Scientist: The target is an ADP-ribosyltransferase: MNGPYFHGGVDGLNPGDLLIPGQRKHHDGCPWCEARAKGEAHLGMDGPSQVEGIYFTTDRLYAKHYASLYGAGDLYRVTPVGDVQRSEEDSYDTWVAPTARVEAVVERAVRLTHKERRRLAREWEAADRRKLQELRRAR

The starting minibinder is: GKTVSELREELSEAASHSGSRQMGRIAWVVVENAAEAQEEADEGGDEELESRVLEVLEAAIEAVKRGDVDAAREAKVQASDLL

Predicted structure:
């Protein structure tokens, strides 16, 4: 396993802290968070939850994307703790572990720049196009 | 009805709350492409393009709410076609 490893997620952790799976920041006034708290929301979760874990990647921008989804989450450099498995649902080199230790805070309150957003969108469109072509060839 | 800006925000919130990493990435691309298509529609006064942007965003929001990855992929293809 070759580092450094990055995780974008919940804000407010410090070096030495452990990342706990399933922590999701509640956004006051957000209709999705409020409906979820009442058990009314259907937010794209299928069936019983998948095994919870801490996702980490060697691609810093990809991790930064995830930090930005927390509405000002943080980007951390991390060390995985416990058995590591490869994530096959990610287009970047990404793994999951039961937990991870924060080694450094790379950036607080992440927001992506316009250039970063366009770069990610283009990369993901290109990856999907390649995948669709492979599926057509496989019949 | 809701505006493009309101629908983009709603889909962005859905992406930030998705439990599926694949679904989240799909929704995110829809939001980014819809934003770009809306700028083009505004510059050209293109009401037909704006109507298509609204339809794509609504389809994506509904797919995310249901957890329907295949429907979300269809919305993503439609969003890419706006550009």
């Amino acid at each position: 396993m070759n580092g450094p490893y990055f995780h974008g997620g919940v804000d407010g952790l410090n070096p030495g802290d452990l990342l706990i799976p399933g922590q999701r920041k509640h956004h006051d006034g957000c209709p999705w968070c409020e409906a979820r708290a009442k058990g009314e929301a259907h937010l794209g979760m299928d069936g019983p939850s998948q095994v919870e874990g801490i996702y980490f990647t060697t691609d810093r921008l990809y991790a930064k994307h995830y930090a930005s989804l927390y509405g000002a989450g943080d980007l951390y450099r991390v060390t995985p703790v416990g058995d590591v498995q490869r994530s096959e649902e990610d287009s970047y080199d990404t793994w999951v572990a039961p937990t991870a230790r924060v080694e450094a805070v790379v950036e607080r309150a992440v927001r992506l720049t316009h250039k970063e957003r366009r770069r990610l969108a283009r990369e993901w469109e290109a990856a999907d196009r390649r995948k669709l072509q492979e599926l057509r060839r496989a019949r | 009805g809701k505006t493009v800006s309101e629908l983009r925000e709603e889909l962005s919130e859905a992406a930030s709350h998705s439990g599926s990493r694949q679904m989240g990435r799909i929704a995110w691309v829809v939001v980014e492409n819809a934003a770009e298509a809306q700028e083009e529609a505004d510059e050209g006064g293109d009401e037909e393009l704006e109507s298509r942007v609204l339809e794509v965003l609504e389809a994506a929001i509904e797919a995310v709410k249901r957890g329907d990855v295949d429907a979300a992929r269809e919305a993503k293809v439609q969003a890419s076609d706006l550009l």

Colleague: All structures and binding effects here are computational predictions, with no experimental measurements behind them.

Scientist: The binder's Arg21 lies against the target's Tyr55, Tyr66 and Glu89 and forms a salt bridge with its Asp90. What happens to binding if we go with Arg21→Trp?

Colleague: Predicted binding gets much weaker, and no reliable bound arrangement emerges. A bulky neutral ring probably cannot replace a positive charge beside those acidic residues.

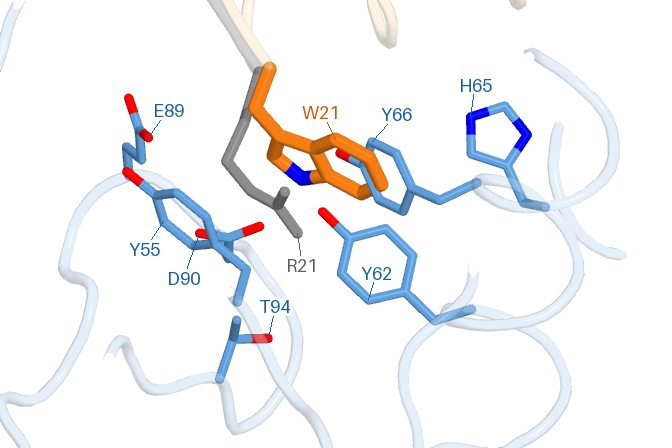
Arg21→Trp overlaid on the earlier pose, with the old side chain gray, the new one orange, and target residues including Tyr55, Tyr66 and Asp90 blue. These views use one predicted model apiece and draw its polar contacts as dashes; the text counts only contacts that most of the models share.

Scientist: The binder's Glu36 pairs with the target's Arg118. Does Glu36→Gln make it bind better?

Colleague: No, predicted binding stays about the same. Glutamine only grazes the target's His114 and Arg118, while a backbone hydrogen bond appears between binder Gly67 and target Gly44. The salt bridge seems dispensable, but only improvements enter the parent sequence, so Glu36 stays.

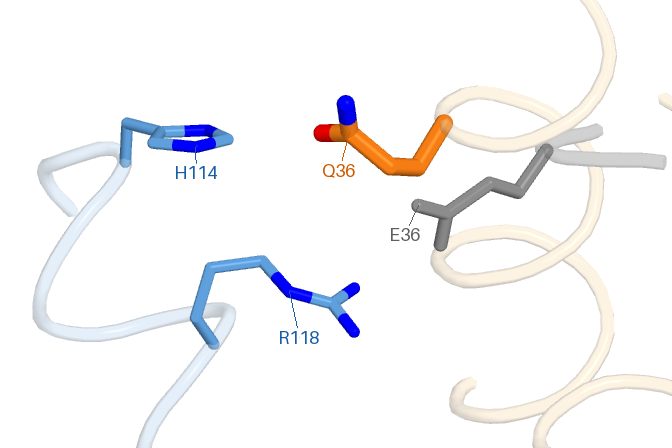
Glu36→Gln beside target His114 and Arg118.

Scientist: The binder's Glu32 rests against the target's Arg117 in a salt bridge. If the parent sequence acquires Glu32→Pro, which way does binding move?

Colleague: Sharply downward, in the prediction, leaving the binder's placement uncertain. Proline removes the charge and probably disrupts the second helix.

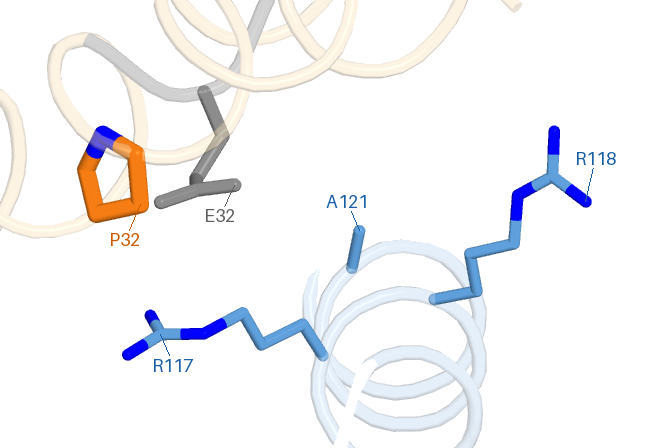
Glu32→Pro with target Arg117, Arg118 and Ala121.

Scientist: Back at the binder's Glu36, partner of target Arg118, what happens with Glu36→Tyr?

Colleague: Computed binding gets far weaker, with no dependable complex. Since glutamine is tolerated, the ring's bulk is a likelier cause than the lost charge.

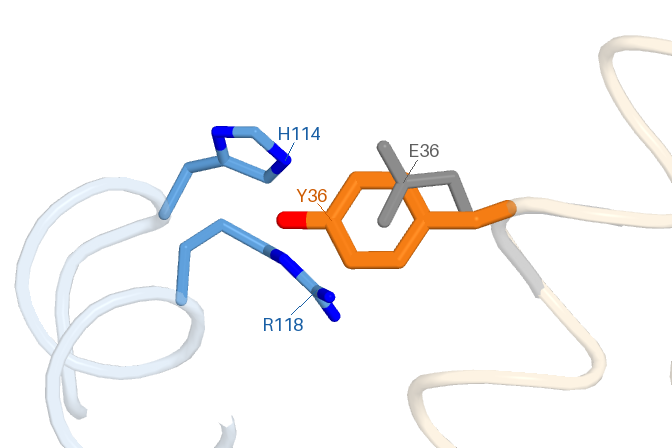
Glu36→Tyr overlaid on the earlier pose, near target His114 and Arg118.

Scientist: Lys76, on the binder's fourth helix, makes a salt bridge with the target's Asp128. Does Lys76→Ala help?

Colleague: No, it is predicted to bind worse. Alanine hardly reaches Asp128, the binder shifts, and its Arg21 and Arg25 lose contacts with target Glu89. The bridge may help hold the whole binder in position.

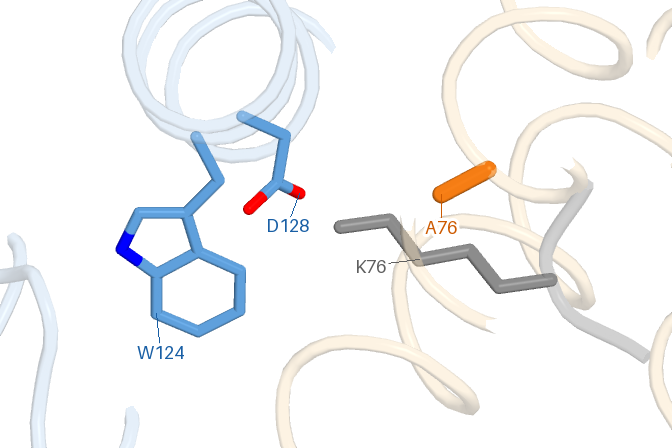
Lys76→Ala with target Trp124 and Asp128.

Scientist: Suppose the next step is Arg21→Phe, where arginine meets the target's Tyr55, Tyr66, Glu89 and Asp90. Where does binding go?

Colleague: Far downward, by the prediction, with no trustworthy placement. As with tryptophan, losing the charge that pairs with Asp90 is the likely cause.

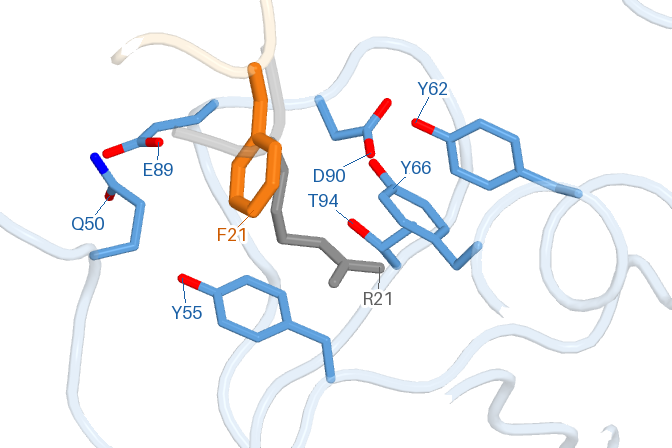
Arg21→Phe among target Tyr55, Tyr66, Glu89 and Asp90.

Scientist: His17, on the binder's first helix, sits against the target's Trp32 and Cys33. What does His17→Leu do?

Colleague: Modelled binding gets weaker. The binder shifts, leucine just brushes target Ala41 and Leu43, and binder Arg21 loses its packing against target Glu89. Histidine's flat, polar ring may fit better than a branched hydrocarbon.

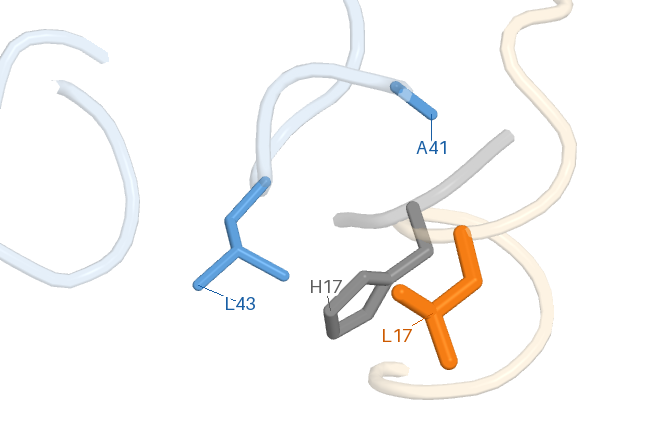
His17→Leu near target Ala41 and Leu43, with the old binder overlaid on the new pose.

Scientist: Does Glu32→Trp, replacing the salt-bridge partner of target Arg117, improve binding?

Colleague: No, predicted binding is much worse, and the complex is poorly defined. Tryptophan and proline both remove the acid, which suggests it matters, though each brings shape problems too.

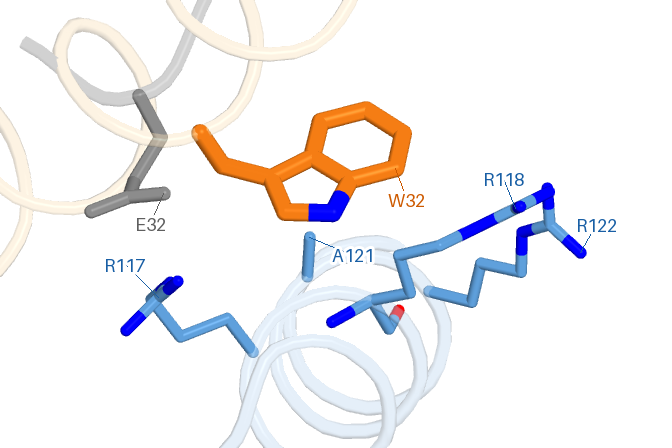
Glu32→Trp near target Arg117, Arg118, Ala121 and Arg122.

Scientist: The binder's Asn33 hydrogen-bonds to the target's Arg118 and Glu125. Which way would Asn33→Asp move binding?

Colleague: Probably nowhere; the prediction stays flat. Aspartate loses those bonds and puts a negative charge near Glu125, so the contacts don't explain the tolerance.

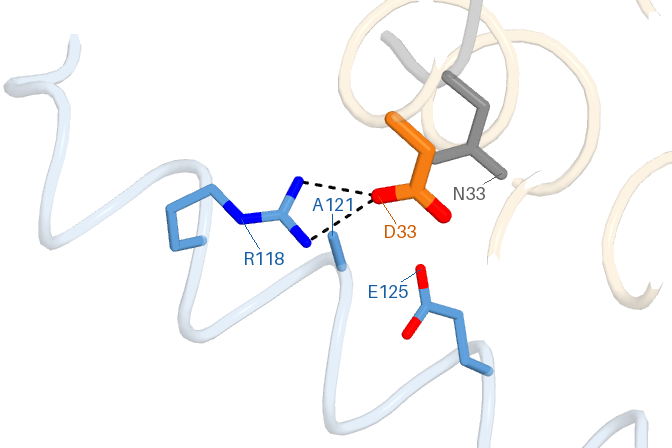
Asn33→Asp with target Arg118, Ala121 and Glu125.

Scientist: Ala15, on the binder's first helix, has no lasting target contact. What happens with Ala15→Glu?

Colleague: Nothing really; computed binding is roughly unchanged. Glutamate finds no steady partner either.

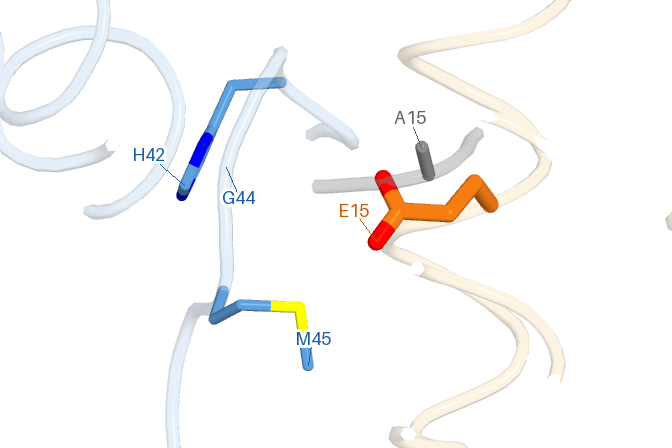
Ala15→Glu near target His42, Gly44 and Met45, with the old binder overlaid on the new pose.

Scientist: Does His17→Asp, replacing the ring against target Trp32 and Cys33, give better binding?

Colleague: No, it is predicted to bind far worse, without a convincing bound position. Like leucine, aspartate lacks the ring, and a charge beside these largely nonpolar residues probably costs more.

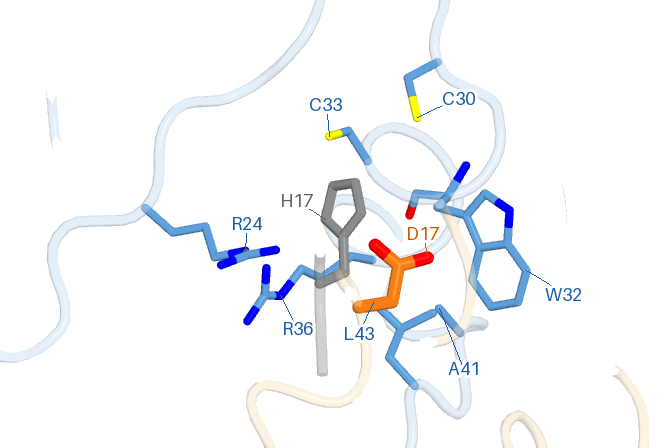
His17→Asp overlaid on the earlier pose, near target Cys30, Trp32 and Cys33.

Scientist: Gly19, in the loop between the binder's first two helices, only skims the target's Met45. If the parent sequence acquires Gly19→Lys, where does binding move?

Colleague: Upward, in the prediction, so Lys19 is carried forward. It lies against target Asp46, whose negative charge plausibly suits it. Binder Glu10 gains contacts with target Pro31 and Trp32, and binder Glu13 hydrogen-bonds to target His27, although binder His17 leaves Trp32.

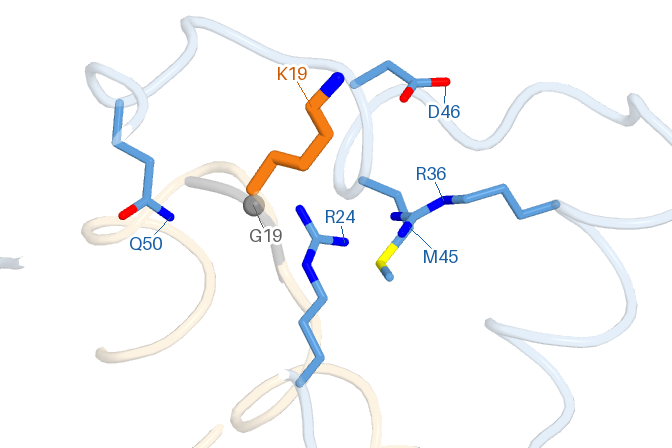
Gly19→Lys with target Arg36, Met45 and Asp46.

Scientist: That Glu13 now touches the target's Cys30 as well as bonding to His27. What happens if we go with Glu13→Gln?

Colleague: Predicted binding improves, and Gln13 joins Lys19 in the parent sequence. Glutamine keeps only the Cys30 contact. Binder Glu10 and His17 lose contacts with target Pro31 and Lys25, respectively, and Lys19 nears the target's like-charged Arg36. These changes don't explain the gain.

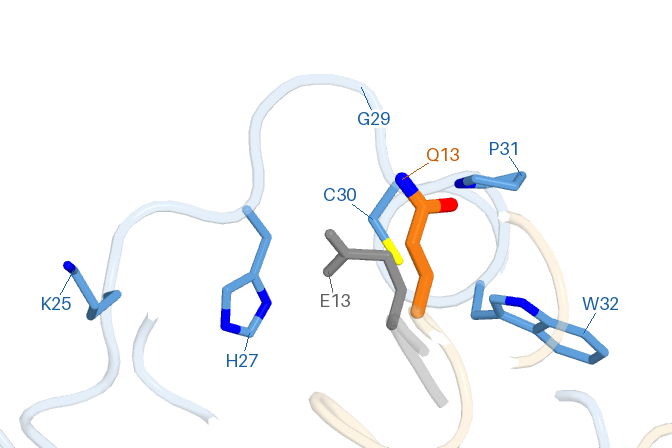
Glu13→Gln near target His27, Cys30 and Pro31.

Scientist: Does Asn33→His help, where asparagine bonds to target Arg118 and Glu125?

Colleague: No, modelled binding is worse. Histidine scarcely meets Glu125. Binder Lys76 gains contacts with target Trp124 and Glu125, but binder Asp81 also approaches that acid. Since aspartate loses the same hydrogen bonds without penalty, the ring's size may be the trouble.

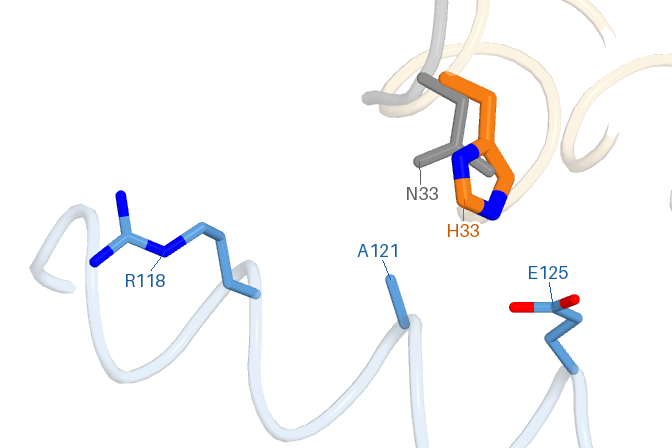
Asn33→His with target Arg118, Ala121 and Glu125.

Scientist: The binder's Arg21 still meets target Tyr55 and Tyr66, with a backbone hydrogen bond to Glu89 and the bridge to Asp90. Which way does Arg21→Phe take this parent sequence?

Colleague: Steeply downward in predicted binding. Phenylalanine touches the same residues but makes neither polar link, suggesting that filling the site is not enough. Binder Glu10 also loses packing against target Trp32, and binder Ser18 lets go of target Gly44 and Met45.

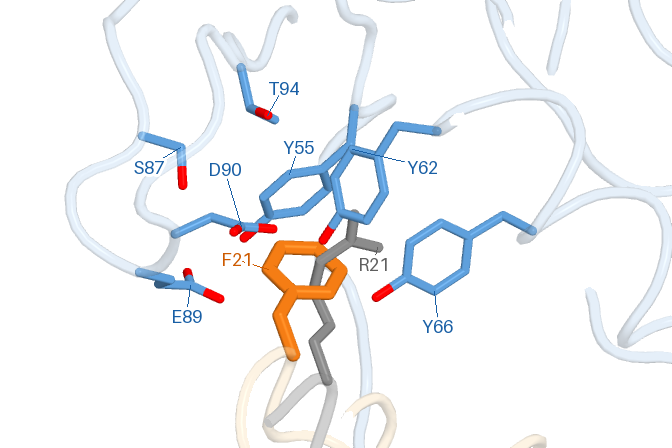
Arg21→Phe among target Tyr55, Tyr66, Glu89 and Asp90.

Scientist: The binder's Ser16 rests on the target's Leu69. What happens with Ser16→Arg?

Colleague: Very little, according to the prediction, so serine stays. Arginine only grazes Leu69. New contacts from binder Ala14 to target Met45 and binder Glu74 to target Leu132 bring no net benefit.

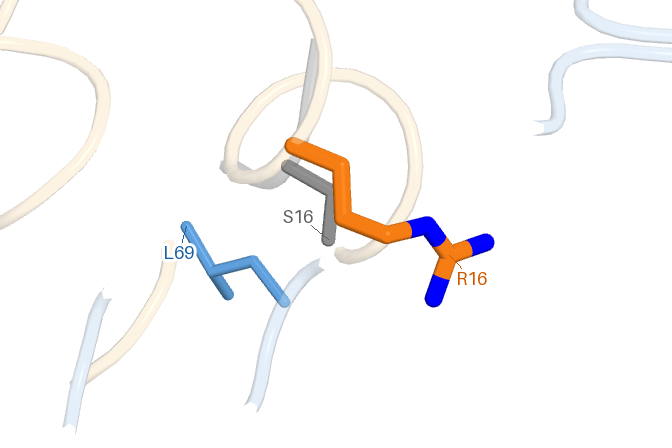
Ser16→Arg beside target Leu69.

Scientist: The binder's Lys19 touches target Arg36 and Asp46, and its backbone hydrogen-bonds to that of target Met45. Does Lys19→Pro bind better?

Colleague: No, computed binding is far worse. Proline touches Met45, but the backbone bond goes, as do those from binder Ser18 to target Gly44 and binder Glu10 to target Trp32. Its rigid ring and missing amide hydrogen probably distort the loop.

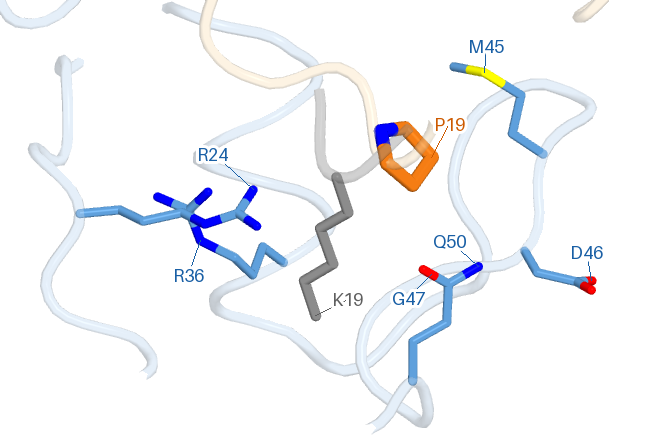
Lys19→Pro with target Arg36, Met45 and Asp46.

Scientist: The binder's Glu10 lies against target Trp32 and bonds to it through the backbone. Where would Glu10→Leu move binding?

Colleague: It is expected to stay flat, so this replacement isn't kept. Leucine preserves both interactions and adds contact with target Pro31. A backbone bond presumably depends little on the side chain.

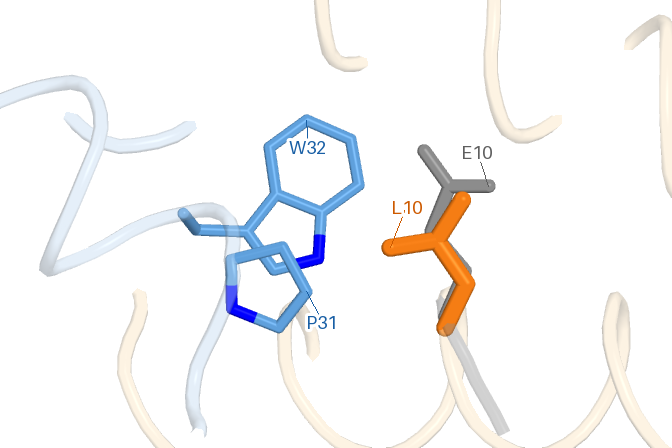
Glu10→Leu with target Pro31 and Trp32.

Scientist: The binder's Arg25 hydrogen-bonds to the target's Tyr62 and Glu89 backbone, leans on its Tyr62 and Trp124, and pairs with its Asp90. What happens if this step is Arg25→Lys?

Colleague: Predicted binding gets weaker. Lysine keeps all those interactions, so the contacts don't explain it. Arginine's broad, flat charged group may simply make them with better geometry.

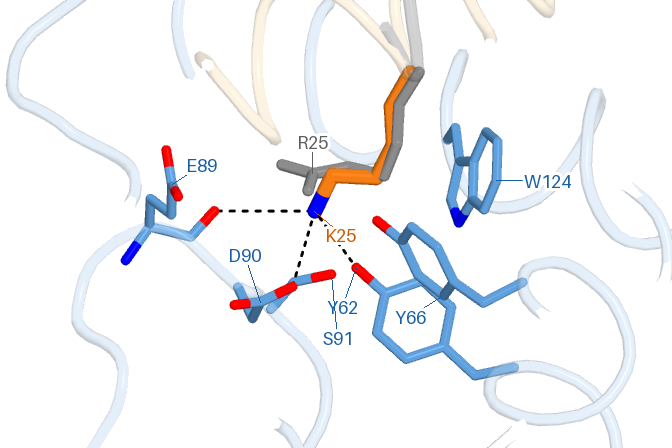
Arg25→Lys among target Tyr62, Glu89, Asp90 and Trp124.

Scientist: Which design comes out best overall?

Colleague: The one carrying Gly19→Lys and Glu13→Gln, predicted to bind far better than the start: GKTVSELREELSQAASHSKSRQMGRIAWVVVENAAEAQEEADEGGDEELESRVLEVLEAAIEAVKRGDVDAAREAKVQASDLL

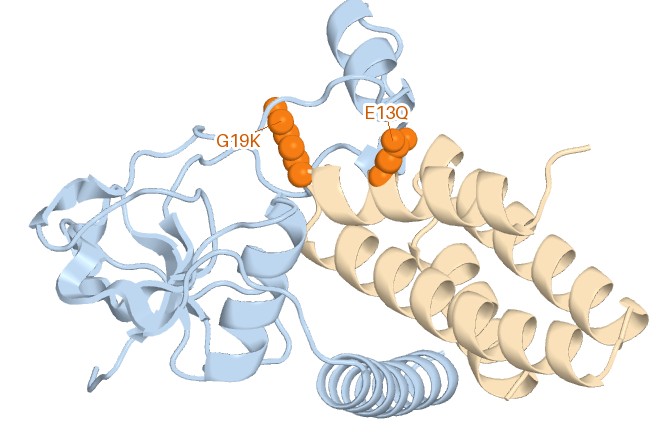
The final complex, with the target pale blue, the binder pale orange, and the side chains of binder Gln13 and Lys19 as orange spheres.

Scientist: So what does this target want from a binder?

Colleague: On the binder's second helix, the predictions favor arginines at 21 and 25, facing the target's Asp90 and nearby tyrosines, and an acid at 32 for target Arg117. Binder Trp28 and Val29 cover the surface around target Trp124, though no step tests them. Elsewhere they favor lysine at 76 for target Asp128, histidine at 17 by target Cys30 and Cys33, lysine at 19 by target Asp46, and neutral glutamine at 13.

Binder positions 10, 15 and 16 tolerate the replacements tried, while 33 and 36 accept polar side chains of similar size. The predictions argue against aromatic rings at 21, 32, 33 and 36, proline at 19 or 32, leucine or aspartate at 17, alanine at 76, and even the conservative change to lysine at 25.